Changing a minibinder against a YdhG-like protein, a few residues at a time

The target was a bacterial YdhG-like domain-containing protein, possibly just one domain of it.

Target sequence: MIQPWFEVLRGCGPDVVELIHDRQPTVCVGDAAFAYVGAYTAHASVGFFHGADLDDPAGLLQGTGKRMRHVKLHWGQAHDAAALTALIAAAYRDIRRRLQN

Starting 80-residue minibinder: MSEAELRRRTLEYAKRFLRRKLPGVEDSLKRIEPWLVFRGRRNPVVIHLIFYRGRAYFAFVFVDRRGRMRAELILLKDDP

In silico complex, binder last:
């Protein structure tokens, strides 16, 4: 059930564009990618290219990379939609801020 | 083409493609569904999720401006 989350991602603002990069649906502002969606055997993921810099009070983000983090959405399990919506909004604000520099 | 029509037609195409590619896939096809409809700036892509013999796959269906379709099969990772 990832389609609604991808719609939230691409609906963040009128400047959001979408593409498929490395076989993953990805959202960008200008040339700057900020999030993607993916699937694996046990779960879907919503990934954030600058996830390490996002405020994550609900503790949804996982990953050990320098900047990239992701949220796992296990098949058939409930997830914290309000917290994920907030992360997506934060990621959009963050990428907009980076482009203004 | 409407999103409903796009979902229906690409699912039909994906099933034909998977029957050619994967032996014994019919039971898995009963549970195949569109995972994501991606419209982008270009021709649409519909990604289908299928579980086959304990593994997850994407079947990508690409649709050109004339409505012709092609597909790719992608084995998904187990646990990234």
């Amino acid at each position: 059930m990832i389609q609604p989350w991808f719609e939230v991602l691409r609906g963040c603002g009128p400047d959001v564009v979408e593409l498929i990069h490395d076989r993953q649906p990805t959202v960008c502002v200008g040339d700057a990618a900020f999030a993607y969606v993916g699937a694996y055997t046990a779960h879907a993921s919503v990934g954030f290219f600058h996830g390490a810099d996002l405020d994550d009070p609900a503790g949804l983000l996982q990953g050990t990379g320098k900047r990239m983090r992701h949220v796992k959405l296990h098949w058939g399990q409930a997830h914290d939609a309000a917290a994920l919506t907030a992360l997506i909004a934060a990621a959009y604000r963050d990428i907009r801020r980076r482009l203004q520099n | 083409m409407s999103e409903a029509e796009l979902r229906r037609r690409t699912l039909e195409y994906a099933k034909r493609f998977l029957r050619r590619k994967l032996p014994g896939v019919e039971d898995s096809l009963k549970r195949i569904e569109p995972w994501l409809v991606f419209r982008g700036r270009r021709n649409p892509v519909v990604i289908h999720l299928i579980f086959y013999r304990g593994r997850a796959y994407f079947a990508f269906v690409f649709v050109d401006r004339r409505g012709r379709m092609r597909a790719e099969l992608i084995l998904l990772k187990d646990d990234p």

The site spanned helical residues I2, Q3 and F6, the stretch from E18 to P25, and the strands and loop from Y36 to S45, with H70, K72 and W75 nearby. Such names refer to the target unless marked as the binder's, and every change was in the binder. All structures and outcomes here were computed, not measured.

Mutant 1. The starting design received W to L at position 35, F to W at 51, K to L at 77 and D to I at 79. The old residues respectively contacted I2 and V37 through A39, W75, Y40 and T41, and (faintly) H43 and K72. The calculation strongly disfavored this set. No reliable pose emerged, so the cause was unclear.

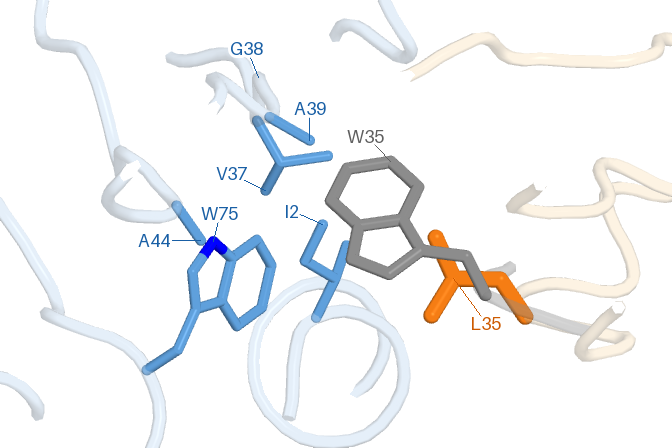
W to L at position 35, with the old side chain gray, the new one orange, and target residues including I2, V37, G38 and A39 blue. In every panel, a dashed line is a polar contact in that particular model; the text goes by what most predictions agree on, which may be fewer bonds.

Mutant 2. The changes were W to F at position 35, A to S at 56, K to R at 77 and P to Q at 80. The alanine had rested against T41 and the proline against Y40. The modelled interaction was essentially unchanged, and nothing was kept. Phenylalanine retained I2, G38 and A39 but lost V37. Backbone hydrogen bonds from position 80 to H43 and S45 may have offset losses elsewhere, including the bond from 77 to T41.

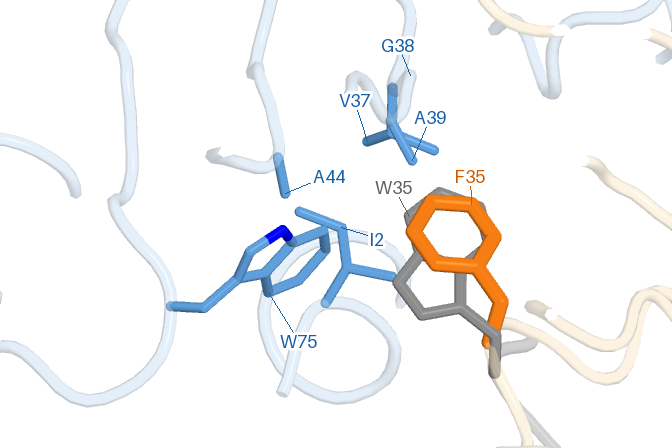
W to F at position 35, beside target I2, V37, G38 and A39.

Mutant 3. This combined D to E at position 27, R to G at 41, K to P at 77 and D to S at 78. Only the latter pair had steady contacts, both hydrogen bonding to T41. The set was expected to help and became the current lead. Proline still lay against Y40, but both T41 bonds disappeared. The contacts did not explain the gain, though proline may have stiffened the loop.

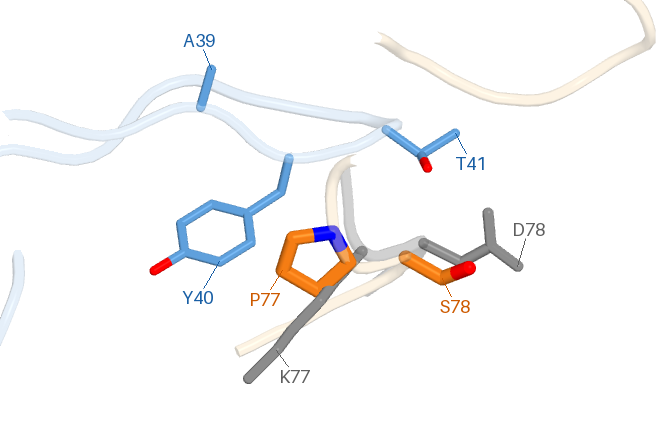
K to P at position 77 and D to S at 78, near target A39, Y40 and T41.

Mutant 4. Next came I to V at position 47, A to K at 56 and F to I at 60. Isoleucine had contacted P25, alanine had grazed Y40 and T41, and phenylalanine had leaned on R23. The modelled interaction got much weaker. The binder could not be placed confidently, perhaps because two hydrophobic contacts shrank together.

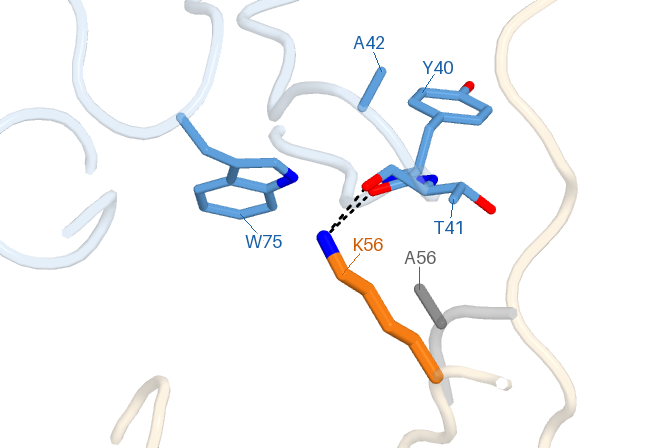
A to K at position 56, near target Y40, T41, A42 and W75.

Mutant 5. This tried E to S at position 72, I to Q at 74 and S to R at 78. Glutamate had formed a salt bridge with R23, isoleucine had pressed against it, and serine had skimmed Y40 and T41. The calculation was indifferent, so the current lead stayed. Both 72 and 74 now hydrogen bonded to R23, suggesting that neutral polar partners could replace the charge pair.

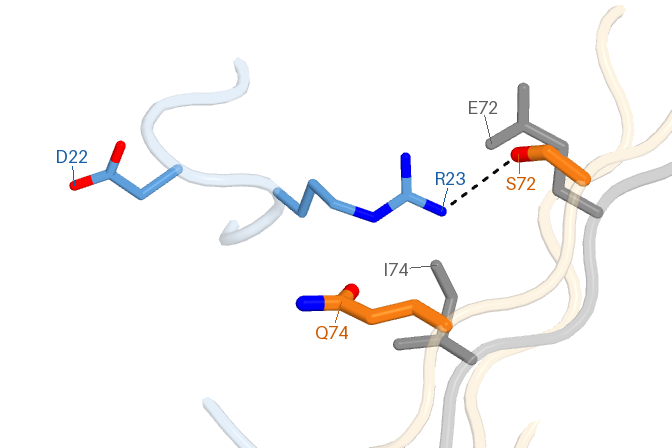
I to Q at position 74 and E to S at 72, by target D22 and R23.

Mutant 6. Here the changes were L to Q at position 36, F to Y at 51 and P to L at 80. Leucine had covered I2, F6 and P25, phenylalanine W75, and proline Y40, H43 and K72. They were expected to hurt badly. No dependable pose was found; a polar amide on leucine's hydrophobic patch was one plausible cause.

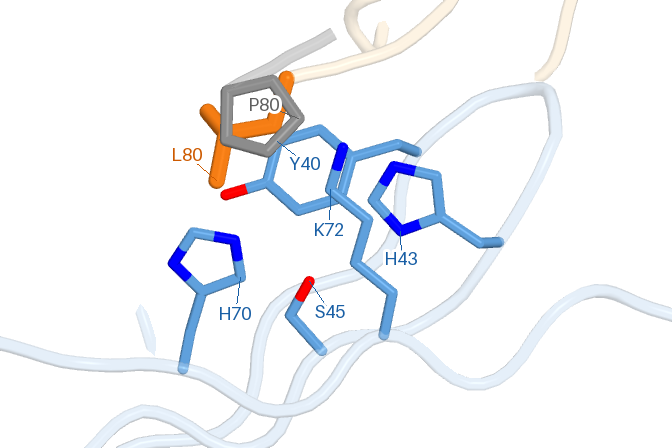
P to L at position 80, near target Y40, H43, S45, H70 and K72.

Mutant 7. This carried F to R at position 51, A to S at 56, I to S at 74 and D to E at 79. The main contacts involved were 51 with W75, 74 with R23, and the aspartate's hydrogen bond to H43 and salt bridge to K72. It was heavily disfavored by the calculation. Positions 51, 56 and 74 hardly reached the target, while glutamate lay against Y40 and H43 without either polar bond. The losses probably added up.

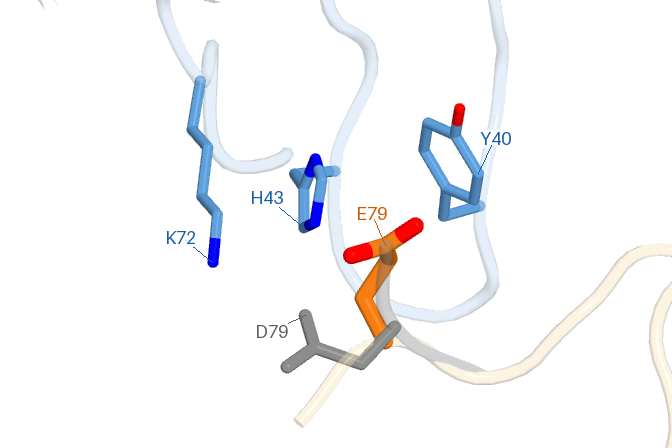
D to E at position 79, beside target Y40, H43 and K72.

Mutant 8. F to H at position 38 came with A to S at 56 and F to W at 60. The ring at 38 had sat among F6, E18, L19 and I20, and the one at 60 against R23. The modelled interaction weakened sharply. There was no trustworthy pose, but histidine may have been too polar or tryptophan too bulky.

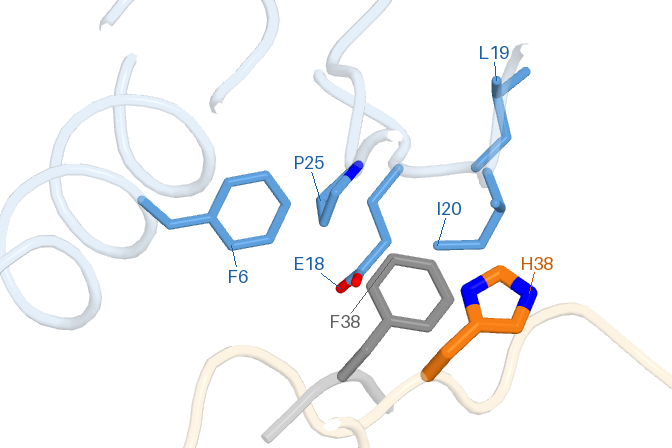
F to H at position 38, among target F6, E18, L19 and I20.

Mutant 9. The set was L to E at position 36, F to N at 38, L to I at 49 and F to K at 51. The first two had covered the patch around F6, and the others had touched W75. The calculation came out far against it. No pose was convincing, plausibly because burying charged or polar groups on that greasy patch was costly.

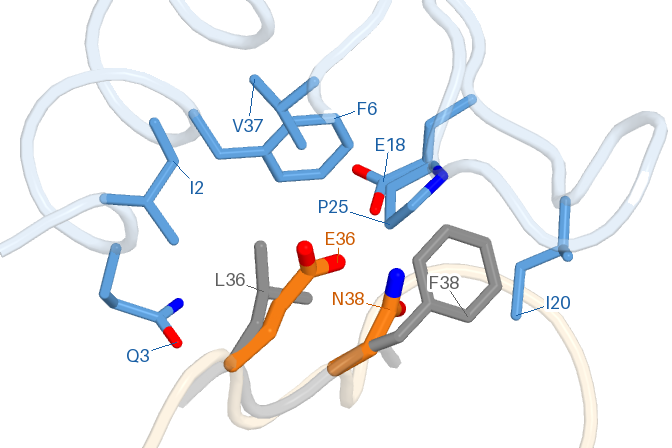
L to E at position 36 and F to N at 38, laid onto the earlier design's pose near target I2, F6, I20 and P25.

Mutant 10. L to F at position 49, F to D at 60 and L to F at 76 altered contacts with W75, R23 and A39, respectively. This was expected to hurt greatly. The complex was not confidently modelled. Aspartate offered R23 an opposite charge, but the ring's broad surface may have mattered more.

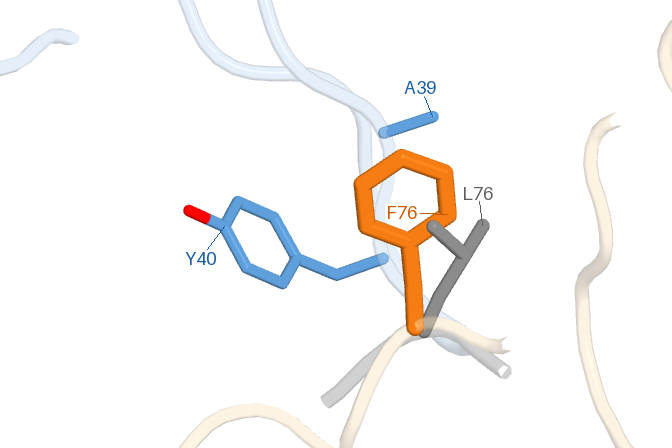
L to F at position 76, next to target A39 and Y40.

Mutant 11. This joined F to R at position 51, F to N at 58 and M to V at 69. The rings had touched W75 and A39, respectively, and methionine had no steady partner. The modelled interaction got much stronger, making this the current lead. Arginine lay against T41 and hydrogen bonded to its backbone, asparagine only brushed A39, and binder L49 and L76 reached Y40. Since the same arginine made no such bond in mutant 7, removing the ring at 58 may have given it room.

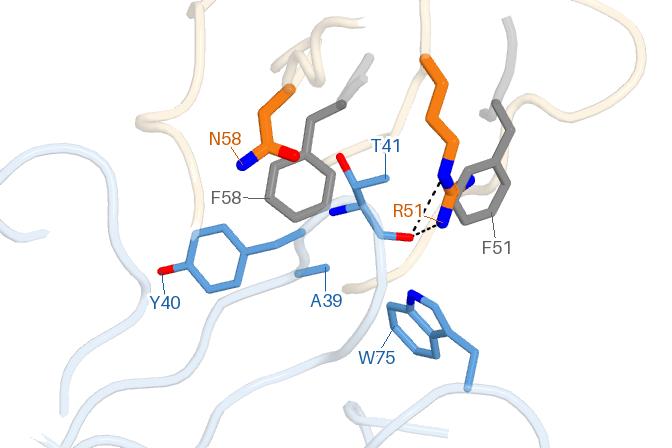
F to R at position 51 and F to N at 58, near target A39, Y40, T41 and W75.

Mutant 12. The changes were K to R at position 30, P to I at 34 and L to Y at 49. Only the leucine had steady contacts, with A39 and Y40. The calculation favored the set, and it was carried forward. Tyrosine hydrogen bonded to the T41 backbone, binder P77 gained a backbone bond there too, and isoleucine grazed M1. Better hydrogen bonding to that loop was the likeliest reason.

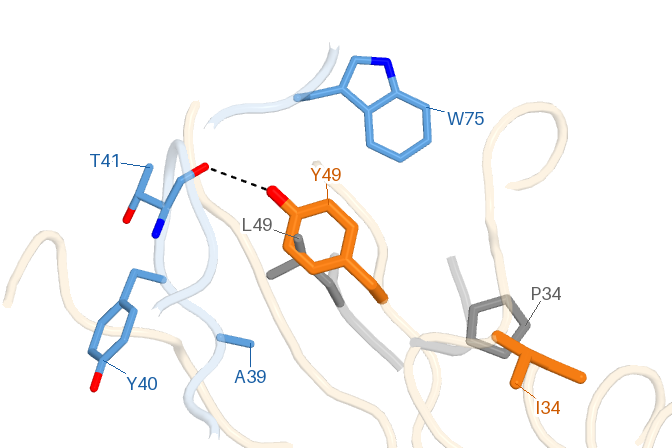
L to Y at position 49 and P to I at 34, with target A39, Y40, T41 and W75.

Mutant 13. This tried I to V at position 47, F to Y at 60 and L to F at 76. Isoleucine had met P25, phenylalanine I20 and R23, and leucine A39 and Y40. The modelled interaction became far weaker. Tyrosine added a bond to the R23 backbone, but valine lost P25, position 76 lost A39, and binder P77 let go of Y40 and T41. Those losses apparently outweighed the new bond.

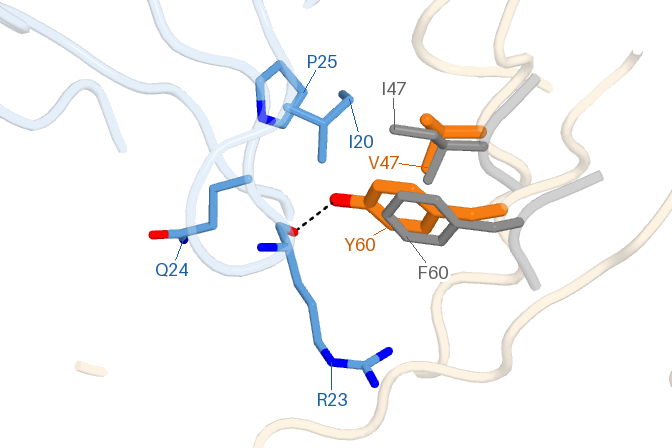
F to Y at position 60 and I to V at 47, near target I20, R23 and P25.

Mutant 14. L to M at position 36, V to I at 45 and I to F at 47 replaced residues covering F6, I20 and P25. They were expected to hurt. Methionine added Q3 and phenylalanine added I20, but 45 nearly left I20 and binder W35 lost V37. Larger side chains may have disturbed a close fit.

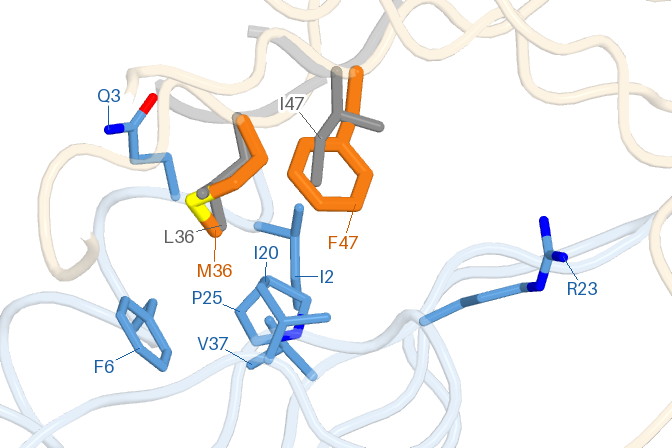
L to M at position 36 and I to F at 47, near target Q3, F6, I20 and P25.

Mutant 15. Next were W to Q at position 35, I to D at 74 and P to L at 77. Tryptophan had spanned I2, P25 and V37 through A39, isoleucine had touched R23, and proline had held Y40 and T41. The calculation disfavored the mutant. Glutamine hydrogen bonded to I2 and Q3 but lost P25, V37 and G38, while aspartate stayed against R23. Leucine had no steady contact and the K72 salt bridge vanished, so a looser tail probably contributed.

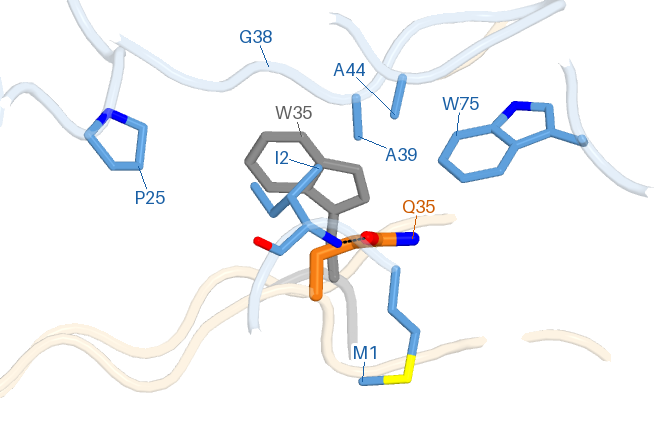
W to Q at position 35, beside target M1, I2, P25 and A39.

Mutant 16. This combined W to F at position 35, F to Y at 60, P to R at 77 and S to R at 78. The first three had engaged the regions around I2, R23 and T41, while serine made only glancing contact. A much weaker modelled interaction resulted. Position 35 traded P25 and V37 for A44 and W75, tyrosine kept only a bond to the R23 backbone, and 77 lost its T41 bonds. The other new residues had appeared in neutral mutants, casting suspicion on tyrosine, although the background had since changed.

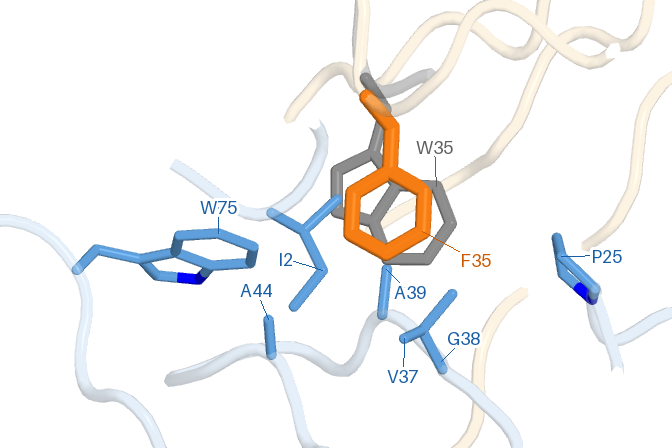
W to F at position 35, with target I2, P25, V37, A44 and W75.

Mutant 17. The changes were W to L at position 35, V to W at 37, S to A at 78 and D to Y at 79. Valine had made a backbone bond to Q3, and aspartate had paired with K72. These were expected to hurt severely. The Q3 bond survived, but leucine reached only I2 and the salt bridge was gone, both likely costs.

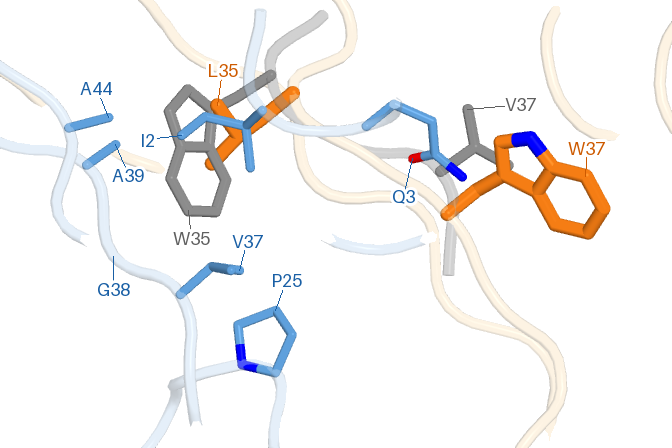
W to L at position 35 and V to W at 37, near target I2, Q3, P25 and A39.

Mutant 18. This carried N to I at position 58, P to L at 77 and P to T at 80. Asparagine had brushed A39, while both prolines had touched Y40 and made backbone bonds, to T41 from 77 and to H43 and S45 from 80. It was strongly disfavored by the calculation. No reliable pose remained; losing both prolines may have left the tail too flexible.

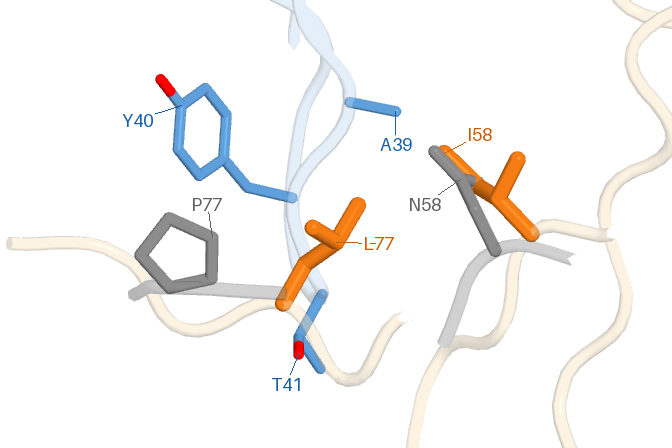
P to L at position 77 and N to I at 58, by target A39, Y40 and T41.

Mutant 19. L to I at position 36 accompanied D to Y at 79 and P to H at 80. Leucine had covered F6 and P25, aspartate had paired with K72, and proline had rested on Y40 and H70. The modelled interaction got far weaker. Isoleucine added I2 and Q3, and histidine hydrogen bonded to Y36. That apparently could not repay the loss of the salt bridge, the H70 contact and a T41 bond from binder P77.

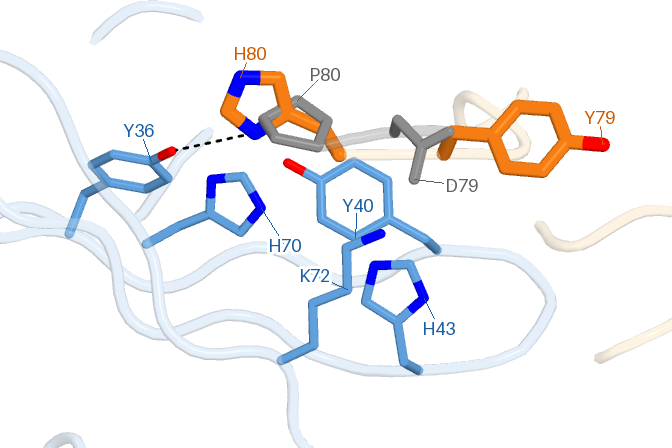
P to H at position 80 and D to Y at 79, near target Y36, Y40, H43, H70 and K72.

The best design was mutant 12, which also carried the changes from mutants 3 and 11. Its interface was confidently predicted, and the calculation greatly favored it over the start.

Final sequence: MSEAELRRRTLEYAKRFLRRKLPGVEESLRRIEIWLVFRGGRNPVVIHYIRYRGRAYNAFVFVDRRGRVRAELILLPSDP

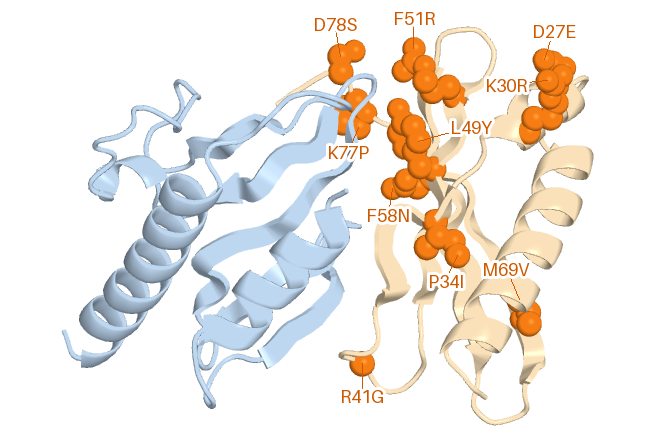
The final complex, with the target pale blue, the binder pale orange, and side chains that differ from the start as orange spheres.

Because changes always came in groups, the preferences at single positions were inferences. The predictions favored a closely fitted hydrophobic face on the binder: tryptophan at 35 over I2, P25 and V37 through A39, leucine at 36 and phenylalanine at 38 around F6, valine at 45 and isoleucine at 47 on I20 and P25, and phenylalanine at 60 against I20 and R23. Positions 72 and 74 tolerated neutral polar partners for R23.

Near the T41 backbone, the predictions favored hydrogen bond donors, tyrosine at 49 and arginine at 51, alongside the smaller asparagine at 58. In the tail they favored leucine at 76 and prolines at 77 and 80 around Y40, with aspartate at 79 facing K72. They disfavored mutants that put polar residues at 36 or 38, resized 47, or replaced the phenylalanine at 60 or the aspartate at 79, even when new contacts appeared in exchange.